Student: The target is a UrcA family protein from Roseobacteraceae, possibly just one domain: MVAASLAGSALAQTTALDCVPPPVPTADLPGDVLEEYRDELGLEFSSYFTEAQRYLQCLQLAEETARQDIDAALEAYARLQALHPDKKPIQ

The starting binder is a nanobody: EVQLLESGGGLVQPGGSLRLSCAASGRSLSYYNAAWFRQAPGKERELVSEINTGGSTNYADSVKGRFTISRDNSKNTLYLQMNSLKPEDTAVYYCNAAFKGVTFTIHYWGQGTLVTVSS

Computed backbone of the complex, before any changes:
Amino acid sequence: MVAASLAGSALAQTTALDCVPPPVPTADLPGDVLEEYRDELGLEFSSYFTEAQRYLQCLQLAEETARQDIDAALEAYARLQALHPDKKPIQ
Amino acid sequence: EVQLLESGGGLVQPGGSLRLSCAASGRSLSYYNAAWFRQAPGKERELVSEINTGGSTNYADSVKGRFTISRDNSKNTLYLQMNSLKPEDTAVYYCNAAFKGVTFTIHYWGQGTLVTVSS
């Protein structure tokens, strides 16, 4: 990764891609409690599933970015190994 | 729904102690964050102390070290032990139970109990 001269804001957004899991609503309640607050809890679960989908999409993007960085590091390491052709390759 | 009934208020001299009780019925307090609020004449209702469902407590700065909140789930009762009482503690004290979801809170209130701290 040759990022030292790149704009700091682009690297900061990539490295600061902070995936925040939404809080999980409770359902560990007796049935009469669930029934009393059914409408409020129902909306809370619906919102949770929407936010959980966004969280998973954030994680997927973070993984893609990390894989690109690893690939770049592997290429750089291959160049470093080429400076010492008699050494055993690293697995 | 949960109903709340406070008791234990009365007249006490400065430096004295009182223990307030809040008996809950209709539903277990264990599902609720529980709290004491108070309202002095001409003032807005203010939080005195709270205890969450996990047992963690919080106190207003004006009562820290003098008041202790506790909950006995087997008796379905919230308590406030008030020590070293001052005239400034004179107020109607209200019990509160809050059902706290992630995105909503529903509050239930008792009718209050009067505490007067006076010579």

How does it sit?

Tutor: Every structure and outcome here is a computed prediction, with nothing measured in an assay. Numbering runs sequentially along each chain, without an antibody scheme. The binder lies against an acidic helical stretch and the proline-rich loop before it. In CDR1, Arg27 forms salt bridges with the target's Asp32 and Glu36. In CDR3, Phe99, Val102, Phe104, Ile106 and Tyr108 cover a surface running from the target's Pro23 and Leu29 to its Tyr37 and Glu44.

Student: What about swapping Ile106 to Val? The isoleucine rests on the target's Tyr37 and Glu40.

Tutor: That is predicted to be harmless, though no reliable pose emerges to show how the shorter side chain fits. The starting design remains the parent sequence, the best so far.

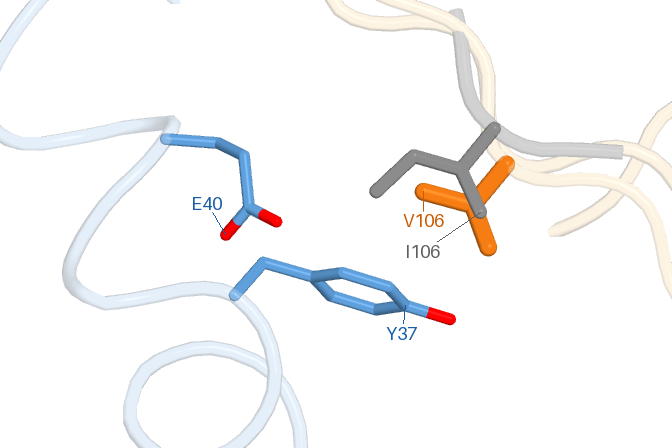
Ile106 to Val beside target Tyr37 and Glu40, with the old side chain gray, the new orange and target residues blue. In every panel, a dashed line is a polar contact in that particular model; the description keeps to bonds found in a majority of the models.

Student: And Tyr32 to Trp with Phe104 to Tyr? Tyr32 hydrogen-bonds to the target's Tyr37, while Phe104 lies against its Glu40, Leu41 and Glu44.

Tutor: The pair is predicted to be harmful. Its placement is uncertain, so contacts cannot say which larger ring is responsible.

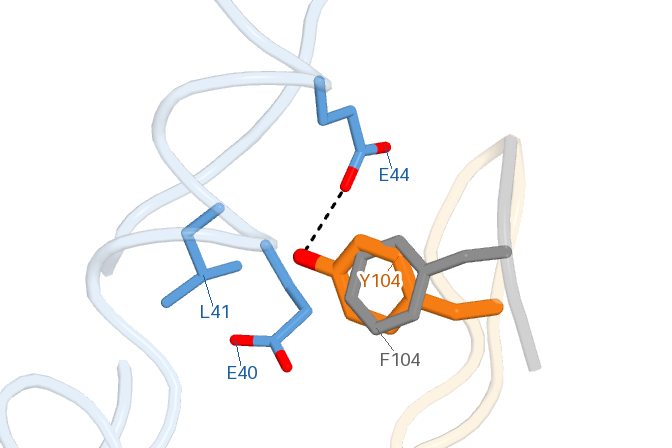
Phe104 to Tyr with target Glu40, Leu41 and Glu44.

Student: Val102 touches the target's Pro23 and Glu44, with a backbone hydrogen bond to the latter. What does Val102 to Ile do?

Tutor: It is predicted to be helpful, and joins the parent sequence. Isoleucine keeps those contacts and reaches the target's Pro25, while binder Thr103 settles against target Glu44. The extra carbon probably covers the nonpolar proline rings better.

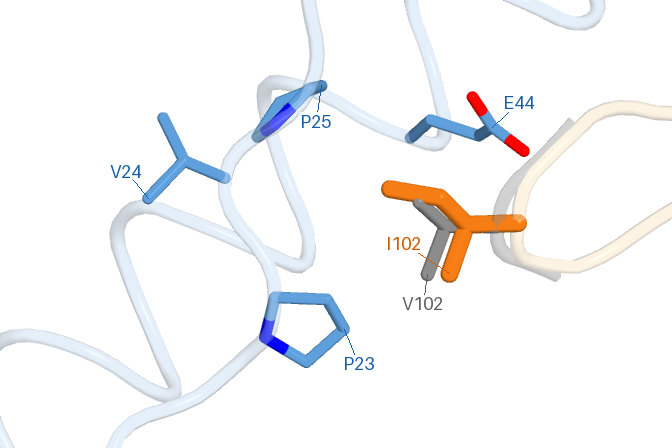
Val102 to Ile near target Pro23, Pro25 and Glu44.

Student: Take Gly101 to Arg with Thr103 to Arg. The glycine only grazes the target's Glu44, and the threonine hydrogen-bonds to it.

Tutor: This mutant is predicted to be very helpful, and both swaps carry forward. Arg101 forms a salt bridge with the target's Glu44, lies on its Leu41 and hydrogen-bonds to its Thr26 backbone. Arg103 pairs with the target's Glu51, rests on its Tyr48 and bonds to its Pro23 backbone. Binder Ile102 loses target Pro25. Long, positive side chains plausibly suit this patch of carboxylates and backbone carbonyls, though the credit cannot be divided.

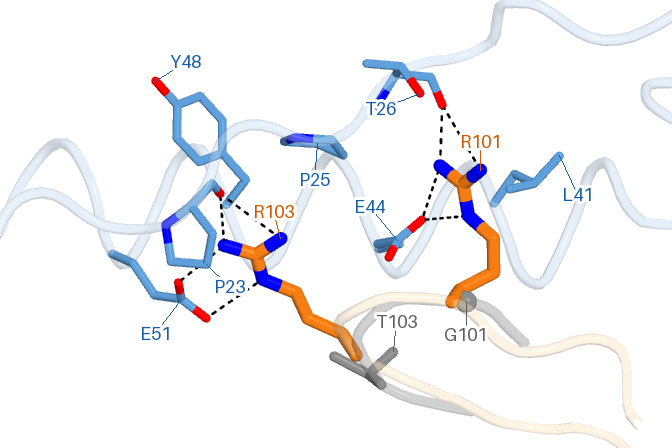
Gly101 to Arg and Thr103 to Arg among target Pro23, Thr26, Leu41, Glu44, Tyr48 and Glu51.

Student: Suppose Phe99 to Ile comes with Arg101 to Gly? Phe99 nestles against the target's Leu29, Val33 and Tyr37, and Arg101 holds its Glu44.

Tutor: That is predicted to be very harmful, leaving the parent sequence unchanged. No dependable pose results, but glycine cannot make the salt bridge, and isoleucine may fill the hydrophobic patch less well.

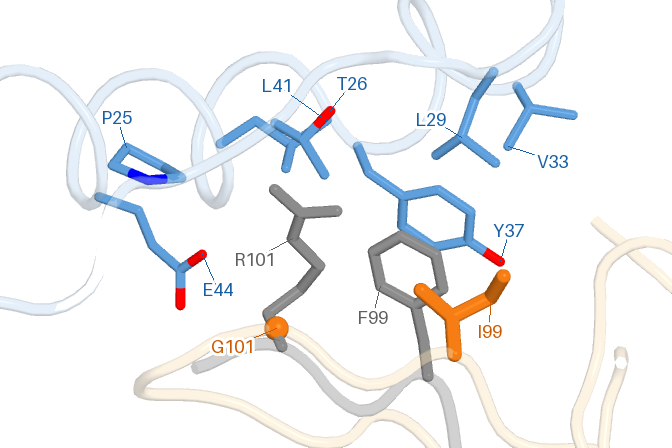
Phe99 to Ile and Arg101 to Gly near target Leu29, Val33, Tyr37 and Glu44.

Student: How about Arg27 to Asp with Tyr32 to Lys? Arg27 pairs with the target's Asp32 and Glu36, and Tyr32 bonds to its Tyr37.

Tutor: Together they are predicted to be harmful. Asp27 puts negative charge beside the target's Glu36, and Lys32 hardly reaches its Tyr37. Repulsion and the missing bonds could both contribute.

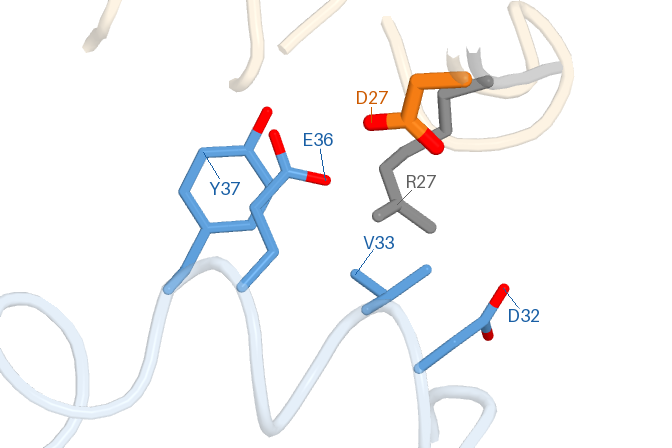
Arg27 to Asp facing target Asp32, Val33 and Glu36.

Student: Phe99 and Tyr108 both lean on the target's Tyr37, and Tyr108 also hydrogen-bonds to it. What of Phe99 to Arg with Tyr108 to Leu?

Tutor: The combination is predicted to be strongly harmful, with no trustworthy pose. Presumably a charge suits the hydrophobic patch poorly, and leucine's side chain cannot hydrogen-bond.

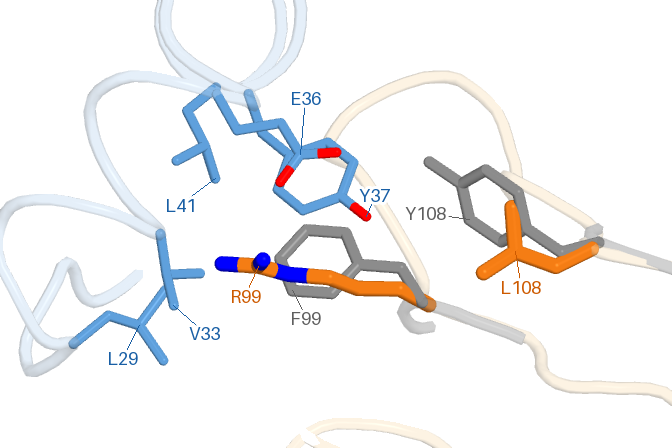
Phe99 to Arg and Tyr108 to Leu, overlaid on the parent sequence's pose near target Leu29, Val33 and Tyr37.

Student: And Tyr32 to Met with Ile106 to Met? Both original residues meet the target's Tyr37, and Ile106 also meets its Glu40.

Tutor: This is predicted to be very harmful. Met32 scarcely contacts the target's Tyr37, Met106 keeps that tyrosine but loses Glu40, and binder Arg27 slips off target Val33. Flexible methionines may hold this surface less snugly.

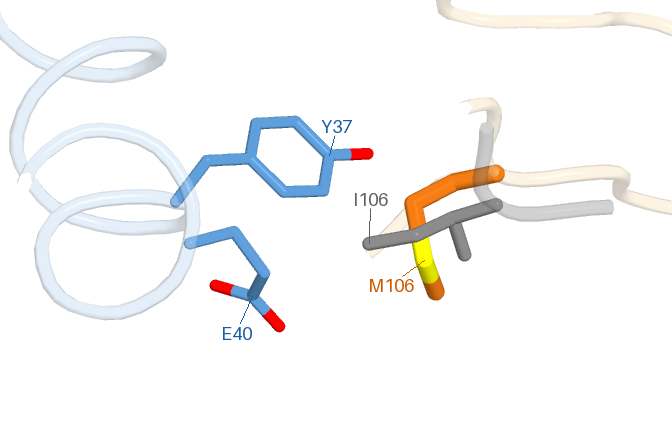
Ile106 to Met beside target Tyr37 and Glu40.

Student: What happens with Phe99 to Leu and Arg101 to Tyr? Those positions cover the target's hydrophobic patch and its Glu44, respectively.

Tutor: They are predicted to be highly harmful, and the pose is unresolved. Leucine stays nonpolar but lacks the flat ring, and tyrosine lacks the charge. Either loss could matter.

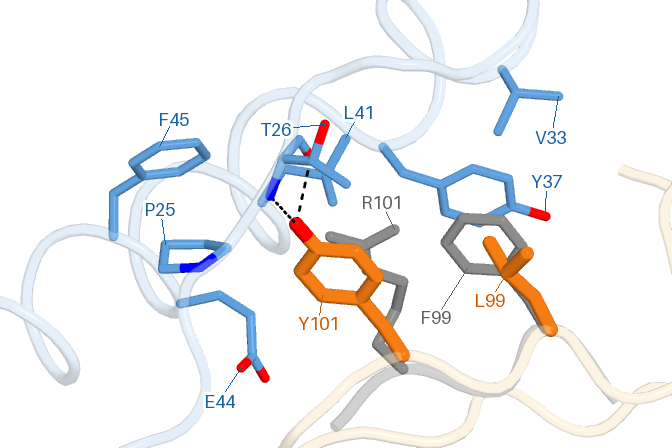
Phe99 to Leu and Arg101 to Tyr near target Val33, Tyr37, Leu41 and Glu44.

Student: At the same contacts, what about Phe99 to Met with Arg101 to Gln?

Tutor: That too is predicted to be very harmful, without a credible pose. Glutamine can hydrogen-bond but cannot form a salt bridge, so polarity may not be enough, although the lost ring confounds the comparison.

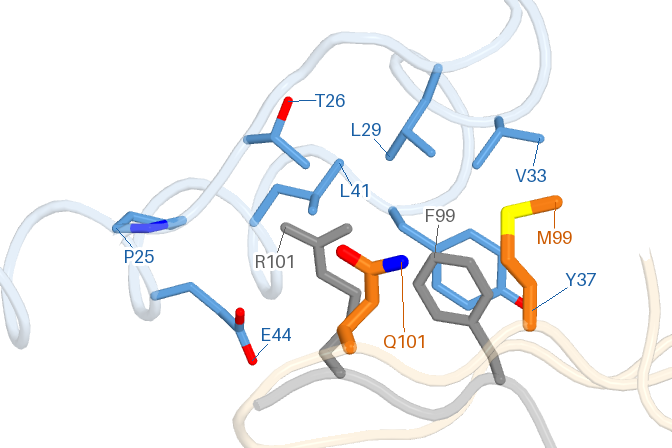
Phe99 to Met and Arg101 to Gln near target Thr26, Leu29, Tyr37 and Glu44.

Student: Tyr32 and Tyr108 each hydrogen-bond to the target's Tyr37. How does Tyr32 to Ile with Tyr108 to Ile fare?

Tutor: It is predicted to be severely harmful. The binder has no clear placement, perhaps because neither isoleucine offers that tyrosine a ring or a polar partner.

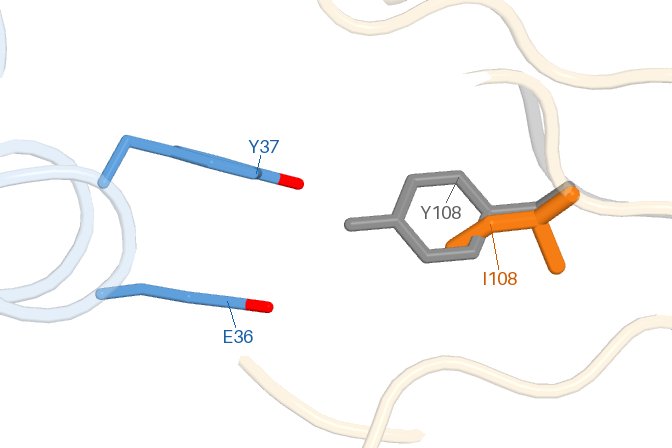
Tyr108 to Ile, superimposed on the parent sequence's pose beside target Glu36 and Tyr37.

Student: Consider Tyr31 to Met with Phe104 to His. Tyr31 sits on the target's Pro30 and Val33, and Phe104 spans its Glu40, Leu41 and Glu44.

Tutor: This mutant is predicted to be very harmful. With the pose in doubt, I can only suggest that both sites lose broad packing surfaces.

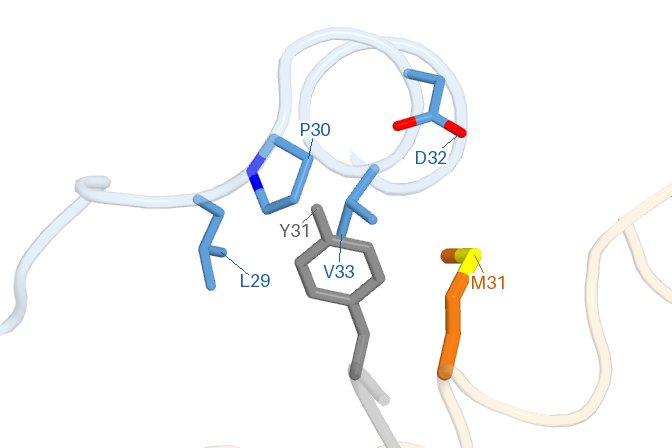
Tyr31 to Met near target Leu29, Pro30 and Val33.

Student: And Arg103 to Phe with Phe104 to Tyr? Arg103 reaches the target's Pro23, Glu44, Tyr48 and Glu51, while Phe104 lies over its Leu41.

Tutor: The pair is predicted to be strongly harmful, and yields no convincing pose. Giving up the salt bridge to the target's Glu51 is a plausible cost, but the added hydroxyl may share the blame.

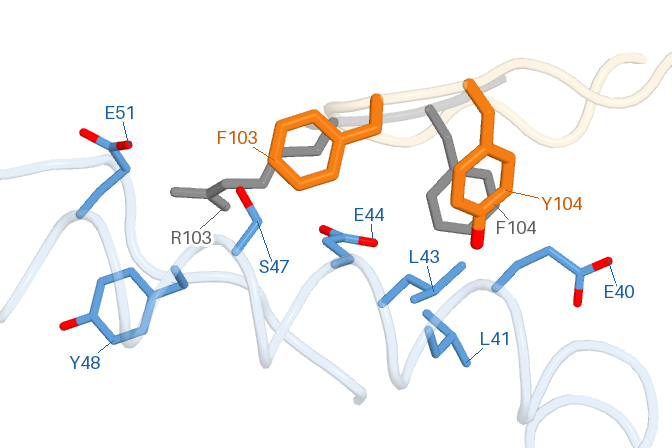
Arg103 to Phe and Phe104 to Tyr along target Leu41, Glu44, Tyr48 and Glu51.

Student: What about Arg101 to Thr with Ile106 to Pro? The arginine links the target's Thr26 and Glu44, and the isoleucine touches its Tyr37 and Glu40.

Tutor: These are predicted to be very harmful, with the pose unsettled. Threonine is short and neutral, and proline could distort the CDR3 backbone.

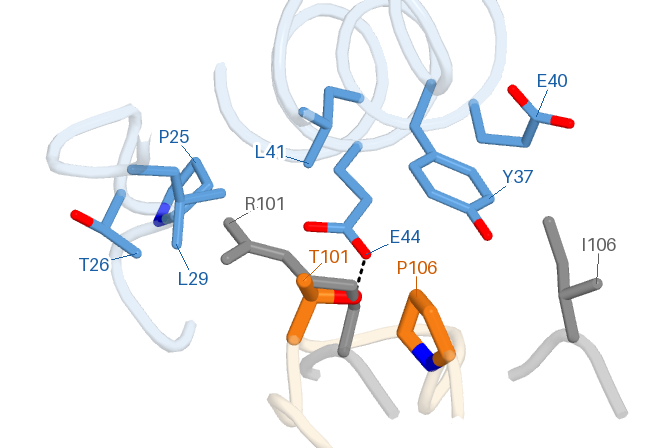
Arg101 to Thr and Ile106 to Pro near target Thr26, Tyr37, Glu40 and Glu44.

Student: Take Ile102 to Asp with Tyr108 to His. Ile102 touches the target's Pro23 and bonds to its Glu44 through the backbone. Tyr108 packs against and bonds to its Tyr37.

Tutor: This is predicted to be helpful, so both swaps enter the parent sequence. His108 preserves the tyrosine's contacts. Asp102 still touches the target's Pro23 but brings like charge near its Glu44, to which binder Arg103 trades a backbone hydrogen bond for a salt bridge. That pairing may offset the repulsion, but the contacts do not fully explain the gain or assign it to either swap.

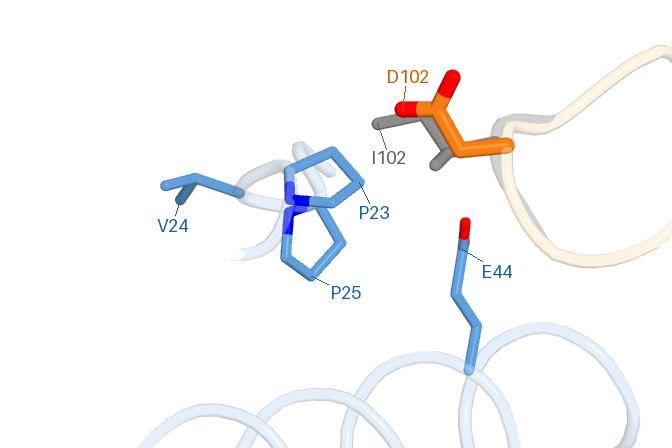
Ile102 to Asp near target Pro23, Pro25 and Glu44.

Student: What does Phe99 to Tyr do alone, where the ring meets the target's Leu29, Val33 and Tyr37?

Tutor: It is predicted to be harmful. Tyr99 keeps the target's Val33 and Tyr37 but loses its Leu29, and binder Arg27 leaves target Val33. The patch seems to prefer a wholly nonpolar ring.

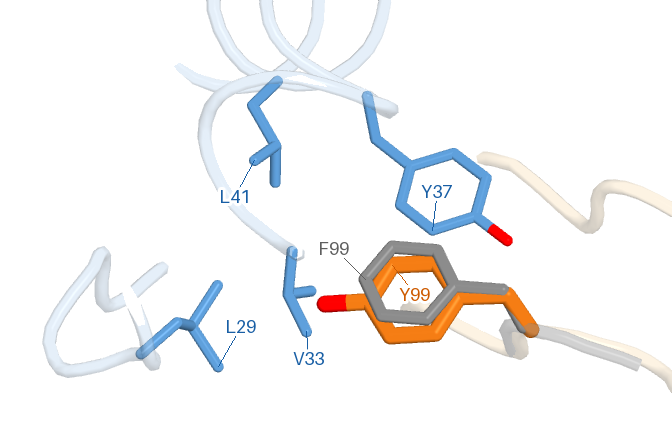
Phe99 to Tyr among target Leu29, Val33, Tyr37 and Leu41.

Student: And Arg27 to His with Phe104 to Tyr? Arg27 pairs with the target's Asp32 and Glu36, and Phe104 covers its Glu40, Leu41 and Glu44.

Tutor: That mutant is predicted to be harmful. His27 replaces the salt bridges with hydrogen bonds, while Tyr104 bonds to the target's Glu44 but leaves its Leu41. The new bonds apparently fail to repay the lost charge and packing.

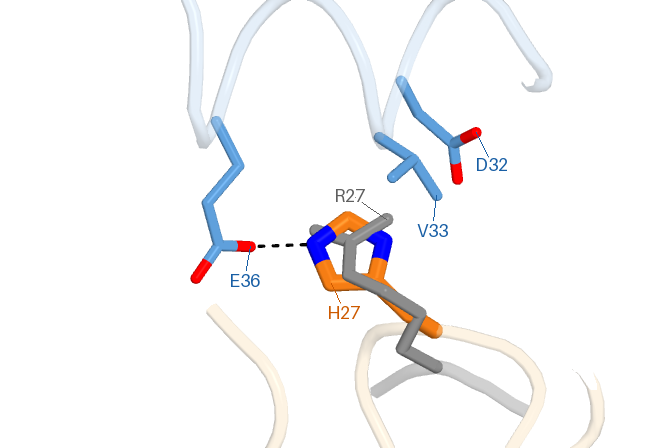
Arg27 to His facing target Asp32, Val33 and Glu36.

Student: How about Arg27 to Tyr with Tyr31 to Glu? Arg27 holds those same acids, and Tyr31 rests on the target's Pro30 and Val33.

Tutor: They are predicted to be very harmful. No firm pose emerges, but making CDR1 more negative probably works against this acidic surface.

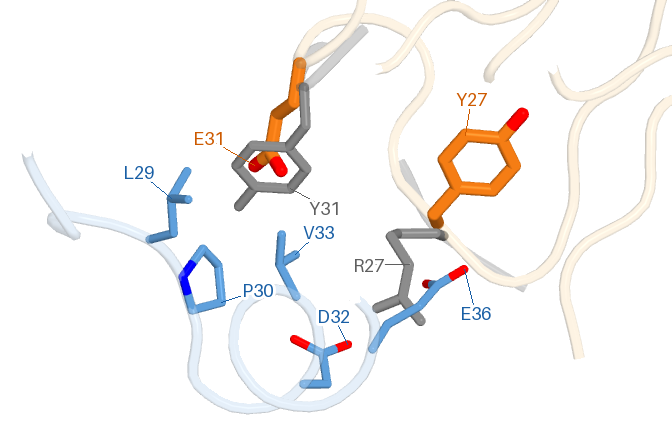
Arg27 to Tyr and Tyr31 to Glu, placed on the parent sequence's pose near target Pro30, Asp32, Val33 and Glu36.

Student: And Arg101 to Asn with Ile106 to Leu? Arg101 touches the target's Thr26, Leu41 and Glu44, and Ile106 its Tyr37 and Glu40.

Tutor: The pair is predicted to be highly harmful, with no reliable pose. Asparagine likely lacks the necessary reach and charge, and leucine's part is unknown.

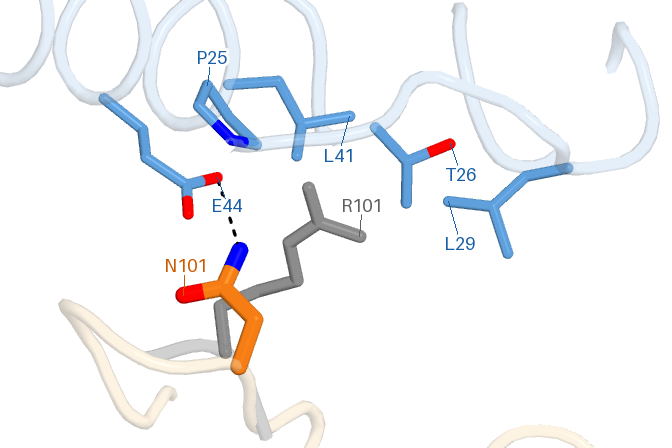
Arg101 to Asn near target Thr26, Leu41 and Glu44.

Student: Which design is best overall?

Tutor: The one carrying Arg101, Asp102, Arg103 and His108. It is predicted to be far better than the start, with moderate confidence in its interface: EVQLLESGGGLVQPGGSLRLSCAASGRSLSYYNAAWFRQAPGKERELVSEINTGGSTNYADSVKGRFTISRDNSKNTLYLQMNSLKPEDTAVYYCNAAFKRDRFTIHHWGQGTLVTVSS

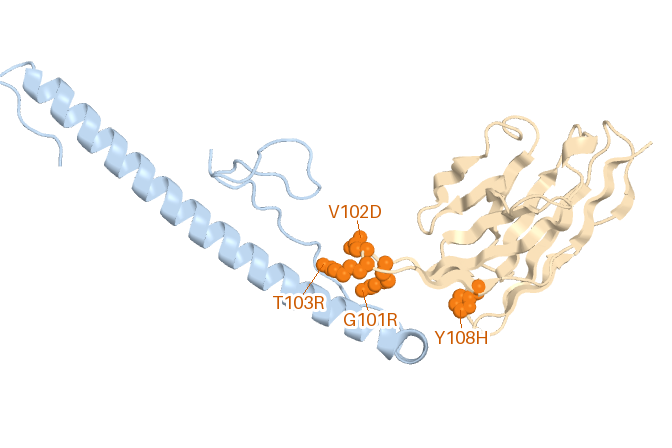
The final complex, with the target pale blue, the binder pale orange and side chains changed from the start as orange spheres.

Student: So what does this target want from a binder?

Tutor: The predictions favor positive charges around a hydrophobic center. Arginines at binder positions 27, 101 and 103 meet the target's Asp32, Glu36, Glu44 and Glu51. Phenylalanines at 99 and 104 cover its Leu29, Val33, Tyr37 and Leu41, with Tyr31 on its Pro30. The target's Tyr37 suits hydrogen-bonding rings, tyrosine at 32 and histidine or tyrosine at 108, beside isoleucine or perhaps valine at 106. Position 102 is more permissive, accepting isoleucine or, alongside His108, aspartate.

The predictions disfavor removing the arginines, putting acids in CDR1, replacing rings with aliphatic chains and adding hydroxyls to the phenylalanines. Most of that rests on paired swaps, and only the preference for phenylalanine over tyrosine at 99 is isolated.